User: How does this starting nanobody sit on its target, the flagellar assembly factor FliW from Ammoniphilus?

Nanobody: QVQLQESGGGLVQAGGSLRLSCAASGNISSLLVVGWYRQAPGKERELVASIFSSGYTYYADSVKGRFTISRDNAKNTVYLQMNSLKPEDTAVYYCAAIDPSKNPGGGAAGIGMDYWGQGTQVTVSS

Target: MIIITPMFGQVEVEESRVISFPNGVPGFPDSKTFVFMDLPDTSFQIMQSTEDELYFFVINPFEFFKKYEIVIPDAVIESLKIQKEEDVAIYNIVTIKDDLSQSTANMQAPIIINARSCQGKQHVLSDSKYSIRQPLFTPIAAQAVSE

The predicted pose of the binder on its target:
């Protein structure tokens, strides 16, 4: 399929790479299909709507925070049809600042994707110690686990 | 606020060259992406080329090898050098930019480009 992106123009993507979000994402309930694309020369990716020009900056949280841990509830496992851990991809939405070094990620609400079923959900972690505005580029990133 | 102003459009014969300029009123180095769009009569606006703050460049297939995007931070300007022009390149060309600090929710989500210029006409005669 061909999608229109603000940053890359027309991009041909395989339909097998389109991730369905049946309930949309918080704040955008009508945006239900997304693809994930690299932002070249950065650690960021773009979560791009296939239906309009909506996009999010995201990261793989395990590249930034080695001790990041999430427990996926049985209800989410069932709704996403997760059968194997290796089929799961995790992304966290980033808030970009004027100075990129001051960018933050929402570590309390990961985007959970089953790459096999091509389904995803933004899930708010229960009783999480993680910040909704976790700095990405601070020398004290190891201390974020104690929050 | 950033304001974008295009210049350098005009009439040119097929095979000719033009250089478009996009001057920014603010600091262009703070823009994550600056791009050139074009819209021909009766067609949807399409991205032609973009340049990222990292220096990465993108080109639409229809212009690869003919167009070159560049930025000059000292002059606060992005250029589109258009060579080997074809009648199909006839359009209004718009400069546009993404400034993540201006996105809703403090940059968490974006919808399209944040700033648009007024456009400059390029007409390529056969």
């Amino acid at each position: 399929m061909i999608i229109i992106t603000p940053m890359f123009g027309q991009v041909e993507v395989e339909e097998s790479r389109v991730i369905s979000f049946p309930n949309g994402v918080p704040g955008f309930p009508d945006s239900k299909t997304f693809v994930f694309m690299d932002l070249p020369d950065t650690s960021f990716q773009i979560m791009q709507s296939t239906e309009d020009e909506l996009y999010f900056f995201v990261i793989n949280p395990f590249e930034f925070f080695k001790k990041y841990e999430i427990v996926i509830p049985d209800a989410v496992i069932e709704s996403l049809k997760i059968q194997k851990e290796e089929d799961v991809a995790i992304y966290n939405i980033v808030t970009i600042k004027d100075d990129l070094s001051q960018s933050t990620a929402n570590m309390q609400a990961p985007i959970i994707i089953n790459a096999r079923s091509c389904q995803g959900k933004q899930h708010v972690l229960s009783d999480s110690k993680y910040s909704i505005r976790q700095p990405l580029f601070t020398p004290i990133a190891a201390q974020a686990v104690s929050e | 606020q950033v304001q974008l102003q295009e210049s350098g459009g005009g009439l040119v014969q097929a095979g000719g060259s033009l250089r478009l300029s996009c001057a920014a009123s603010g600091n262009i180095s703070s823009l994550l992406v600056v791009g050139w769009y074009r819209q021909a009569p009766g067609k949807e606006r399409e991205l032609v080329a973009s340049i990222f703050s990292s220096g990465y460049t993108y080109y639409a297939d229809s212009v690869k090898g003919r167009f070159t995007i560049s930025r000059d931070n000292a002059k606060n300007t992005v250029y589109l050098q258009m060579n080997s022009l074809k009648p199909e390149d006839t359009a209004v060309y718009y400069c546009a930019a993404i400034d993540p600090s201006k996105n809703p929710g403090g940059g968490a989500a974006g919808i399209g480009m944040d700033y648009w210029g007024q456009g400059t006409q390029v007409t390529v005669s056969s």

Reply: Every structure and outcome here is predicted, with no binding measurements behind it. Numbering runs sequentially along each chain, without an antibody scheme.

The binder's CDR2 lies against target Met7 and Phe8, hydrogen bonding to their backbone through Ser50 and Tyr58. In CDR3, Gly110 and Gly112 pair backbone to backbone with target Tyr55 and Glu53, while Ala109 rests on target Phe28 and Phe56. This design is our first template, the best so far, on which mutants are built and judged.

User: What happens with F52Y and G106N?

Reply: Binder Phe52 lies against target Met7, Phe8 and Leu39, and Gly106 grazes target Thr95. The mutant shows a large predicted loss and has no reliable pose. A hydroxyl may suit that greasy patch poorly, or the loop may need glycine's flexibility.

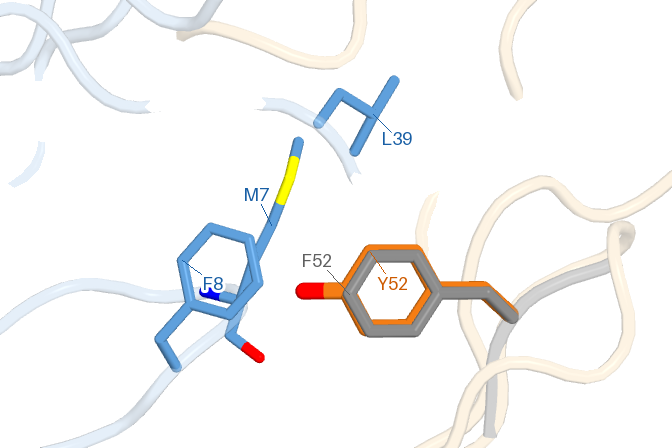
F52Y laid onto the template's pose near target Met7, Phe8 and Leu39, with the old side chain gray, the new one orange and target residues blue. Dashes in these pictures mark polar contacts in a single prediction; the text counts only contacts that most of the models share.

User: And G112E?

Reply: Binder Gly112 bonds to the backbone of target Glu53. Replacing it brings a large predicted loss, leaving the placement uncertain. Glutamate may repel Glu53, or any side chain may disturb the backbone pairing.

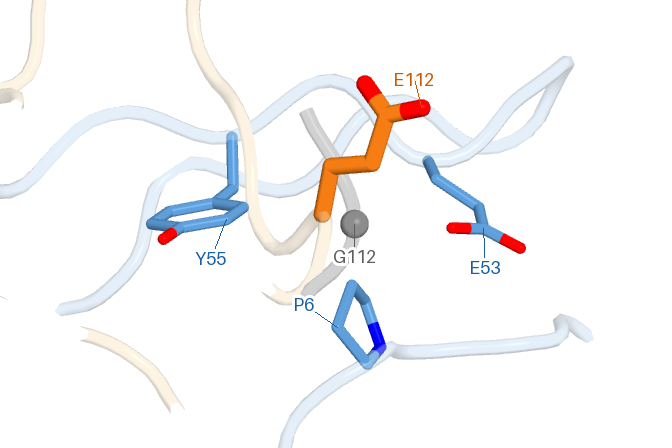
G112E overlaid on the template's pose beside target Pro6, Glu53 and Tyr55.

User: What about A108L?

Reply: Binder Ala108 brushes target Tyr55 to Phe57 and Ile93 to Thr95. The predicted loss is large, and no dependable pose emerges. Leucine is probably too bulky for the space between those stretches.

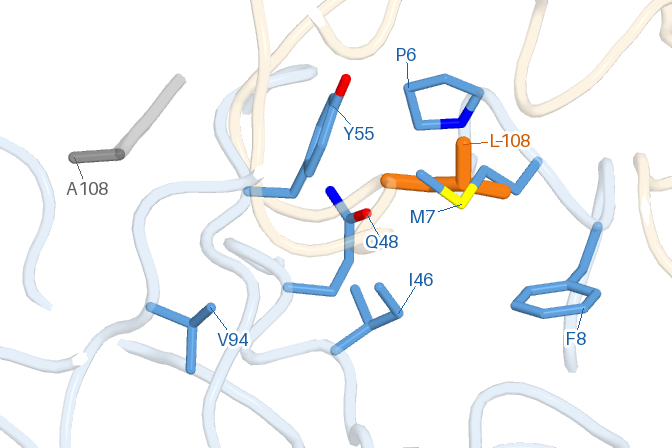
A108L on the template's pose, with target residues including Met7, Tyr55 and Val94.

User: How do I111V and G112D fare together?

Reply: Binder Ile111 rests on target Glu53 and Leu54, next to Gly112's backbone bond. The pair gives a large predicted loss, without a settled pose. An acid at 112 is again suspect, though valine may contribute.

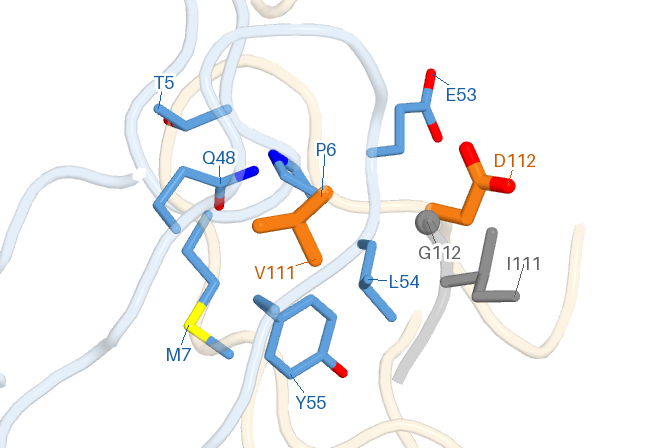
I111V and G112D on the template's pose near target Glu53, Leu54 and Tyr55.

User: And I98P with G107S?

Reply: Binder Ile98 contacts target Met7, while Gly107 skims target Val94, Thr95 and Ile96. A large loss is predicted, with no trustworthy placement. Both substitutions restrict the backbone, so either could distort CDR3.

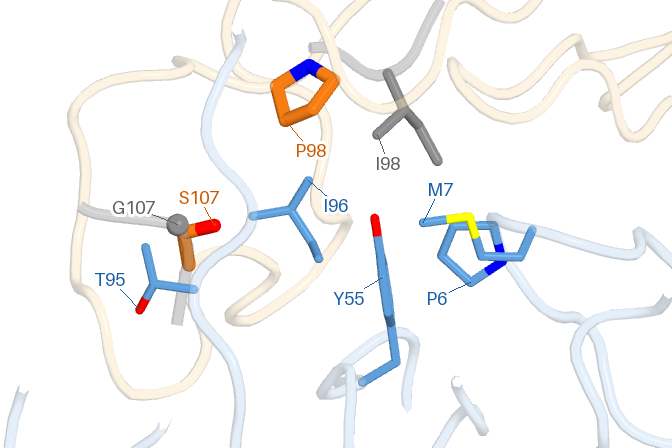
I98P and G107S with target Met7, Tyr55, Thr95 and Ile96.

User: What does Y58H do?

Reply: Binder Tyr58 leans on target Phe8 and hydrogen bonds to its backbone. The predicted gain is large, and this mutant becomes the template. Histidine keeps both interactions. Elsewhere, binder Phe52 reaches target Pro40 and Ser54 bonds to target Asp41, while Ser101 stops packing against target Asp98. The smaller ring may let CDR2 settle closer while preserving the hydrogen bond.

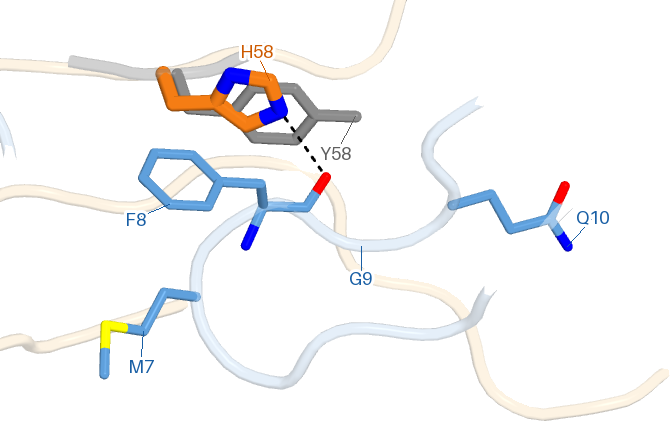
Y58H beside target Met7, Phe8, Gly9 and Gln10.

User: What about G110L with D114A?

Reply: Binder Gly110 pairs with the backbone of target Tyr55, and Asp114 has no lasting target contact. The result is a large predicted loss. Leu110 keeps the bond and adds packing against target Tyr55 and Phe57, but CDR2 loses its new contacts with target Pro40 and Asp41. Either substitution might shift the binder, as Asp114 could support the loop from within.

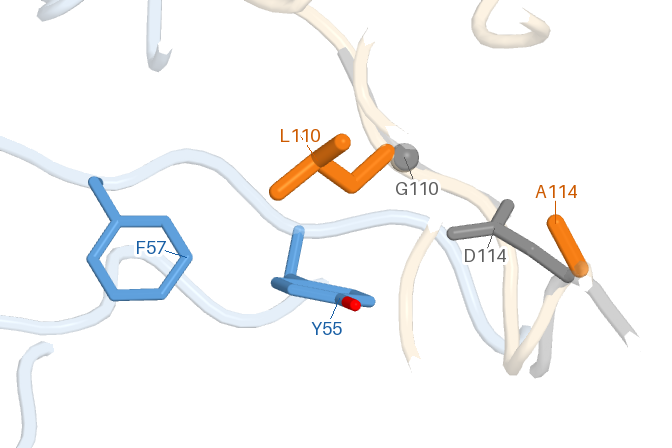
G110L and D114A with target Tyr55 and Phe57.

User: And G110L with I98D?

Reply: Binder Ile98 sits against target Met7, and Gly110 bonds to target Tyr55. This too is a large predicted loss, with the pose unresolved. Putting a charge beside methionine is plausibly costly, though its effect isn't isolated.

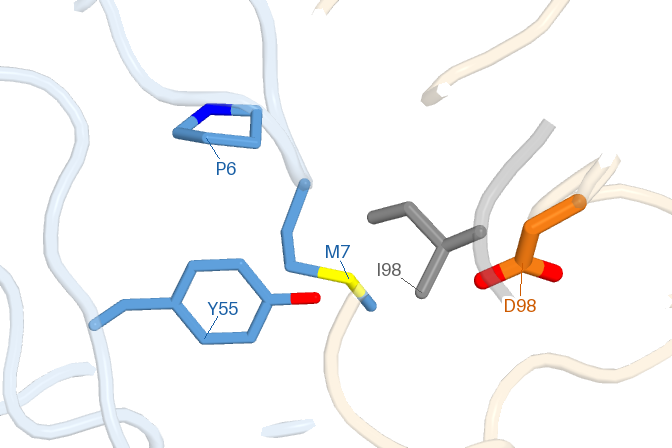
I98D near target Pro6, Met7 and Tyr55.

User: What comes of H58F and I111L?

Reply: Binder His58 touches and bonds to target Phe8, while Ile111 contacts target Leu54. The mutant suffers a large predicted loss. Phe58 still meets Phe8 but cannot make the hydrogen bond, and the added CDR2 contacts with target Pro40 and Asp41 disappear. Leu111 rests on target Glu53 and Leu54, so the missing bond seems the likelier cause.

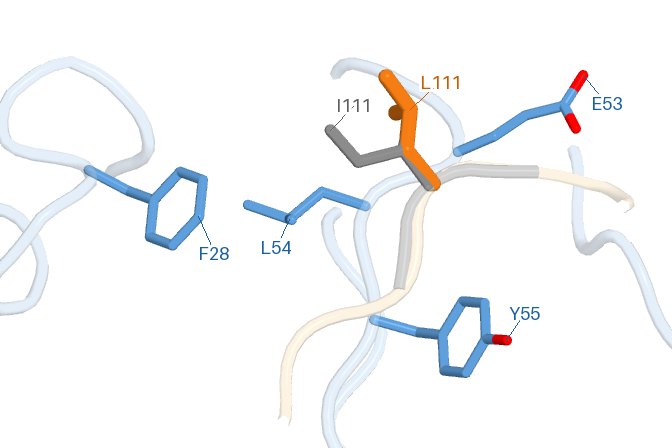
I111L among target Phe28, Glu53, Leu54 and Tyr55.

User: How about V33L with G110L?

Reply: Binder Val33 contacts target Met7, and Gly110 holds target Tyr55 by its backbone. Together they yield a predicted gain, and both enter the template. Leu33 stays on Met7, while Leu110 keeps the bond and covers target Tyr55 and Phe57. Binder Leu32 moves from target Phe57 to Ile96, Phe52 trades target Phe8 for Phe57 and Leu100, and Tyr37 loses its bond to target Pro6. Since G110L also appears in losing mutants, any benefit from it probably depends on the accompanying substitution.

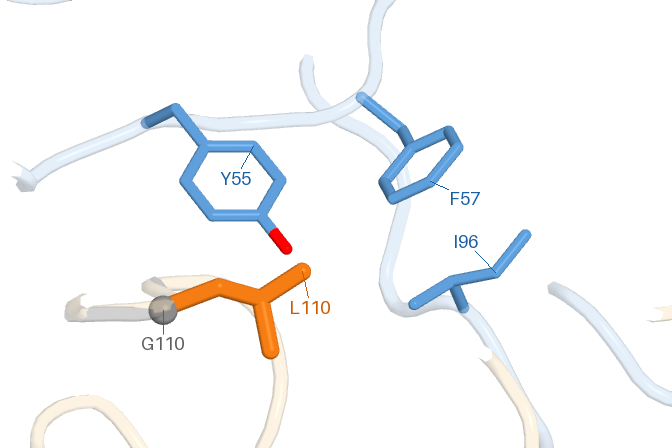
G110L with target Tyr55, Phe57 and Ile96.

User: And I98M with A108S?

Reply: Binder Ile98 now only grazes target Tyr55, and Ala108 lightly touches target Tyr55, Phe56 and Ile93 to Thr95. A gain is predicted, making this the template. Met98 brushes target Tyr55 and Phe57, and Ser108 settles against target Thr95. Serine may fit where leucine seems too large, but flexible methionine could share the credit.

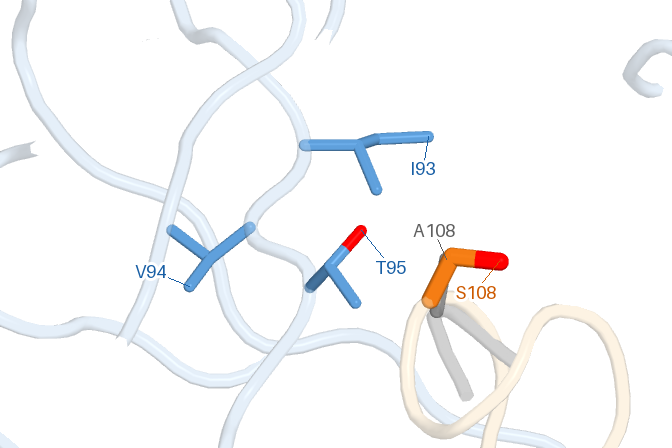
A108S beside target Ile93, Val94 and Thr95.

User: What follows from S30T and G112D?

Reply: Binder Ser30 contacts target Asp98, and Gly112 still pairs with target Glu53. There is a large predicted loss and no reliable pose. That fits the other acidic substitutions at 112, although threonine's part isn't separated here.

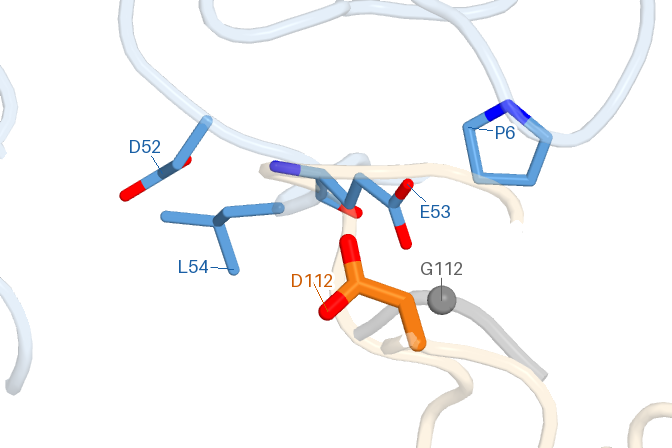
G112D on the template's pose near target Asp52, Glu53 and Leu54.

User: What about H58R?

Reply: Binder His58 retains its packing and hydrogen bond with target Phe8. Arginine causes a large predicted loss, and the binder cannot be placed with confidence. Donating hydrogen bonds is apparently insufficient, and a compact ring may matter too.

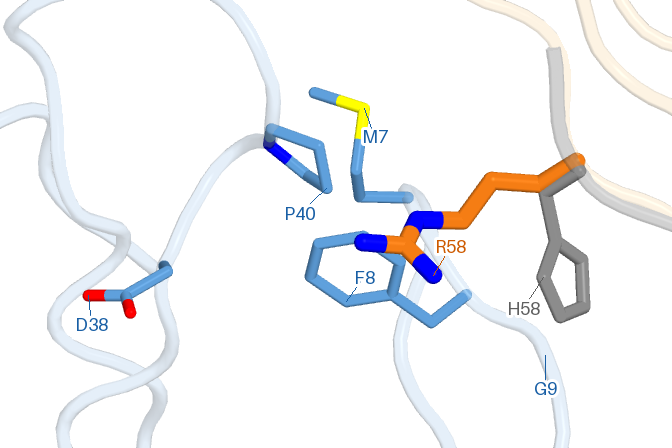
H58R on the template's pose near target Met7, Phe8, Gly9 and Pro40.

User: And L32M with I111Y?

Reply: Binder Leu32 nestles against target Ile96, Asp98 and Leu100, while Ile111 now just skims target Phe28 and Glu53 to Tyr55. The outcome is a predicted loss. Met32 adds target Lys97, and Tyr111 lies along target Asp52 to Leu54. However, binder Pro100 loses Lys97, and binder Asp99 approaches target Asp98. That repulsion may offset the extra packing.

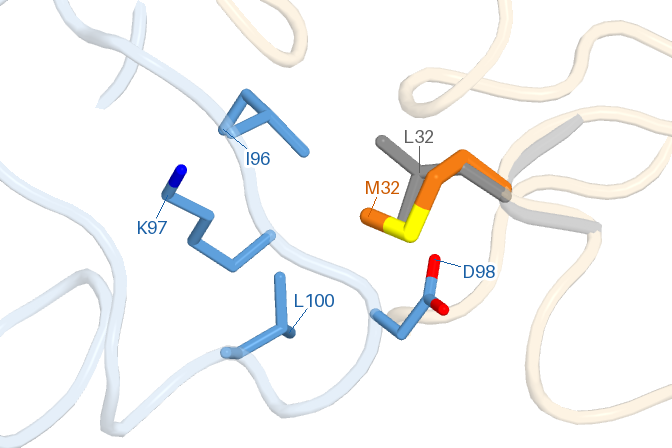
L32M with target Ile96, Lys97, Asp98 and Leu100.

User: How do S30T and I111L do?

Reply: Binder Ser30 rests on target Asp98, and Ile111 has only those light contacts. The prediction is essentially unchanged, so the template stays. Thr30 merely grazes Asp98, while Leu111 sits more firmly on target Glu53 and Leu54. Both may be tolerated, or their effects may cancel.

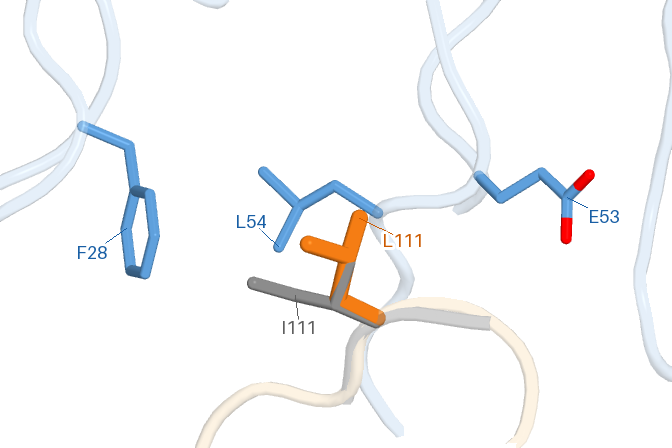
I111L beside target Phe28, Glu53 and Leu54.

User: Which design comes out best overall?

Reply: The one carrying V33L, Y58H, I98M, A108S and G110L, with a large predicted gain over the start and a confidently modelled interface.

Its sequence: QVQLQESGGGLVQAGGSLRLSCAASGNISSLLLVGWYRQAPGKERELVASIFSSGYTHYADSVKGRFTISRDNAKNTVYLQMNSLKPEDTAVYYCAAMDPSKNPGGGSALIGMDYWGQGTQVTVSS

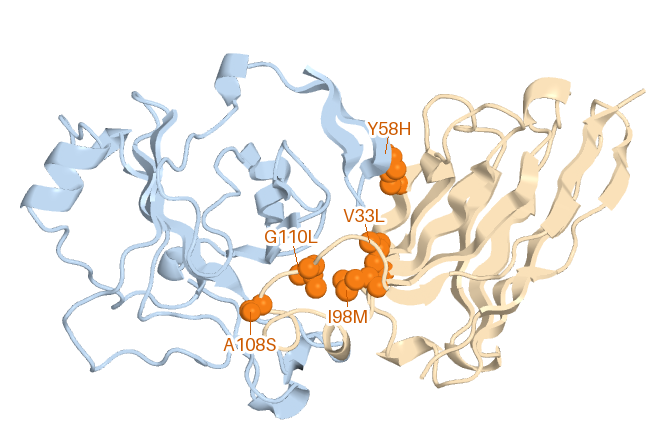
The whole final complex, with the target pale blue, the binder pale orange and side chains that differ from the start as orange spheres.

User: So what does this target want from a binder?

Reply: The predictions favor hydrogen bonds to the target's backbone, surrounded by hydrophobic packing. Around target Met7 and Phe8, binder Ser50 and His58 supply the bonds, and Leu33, Phe52 and Tyr56 the packing. The clearest preference is a compact, hydrogen-bonding ring at 58.

In CDR3, binder Gly107, Leu110 and Gly112 pair with the backbone of target Ile96, Tyr55 and Glu53. Leucines at binder 33 and 110 are favored together, as are methionine at 98 and a small serine at 108.

The predictions argue against acids at binder 112, bulk at 108 and arginine at 58. Less certainly, since the evidence comes from paired substitutions, they disfavor proline or aspartate at 98, phenylalanine at 58 and tyrosine at 52.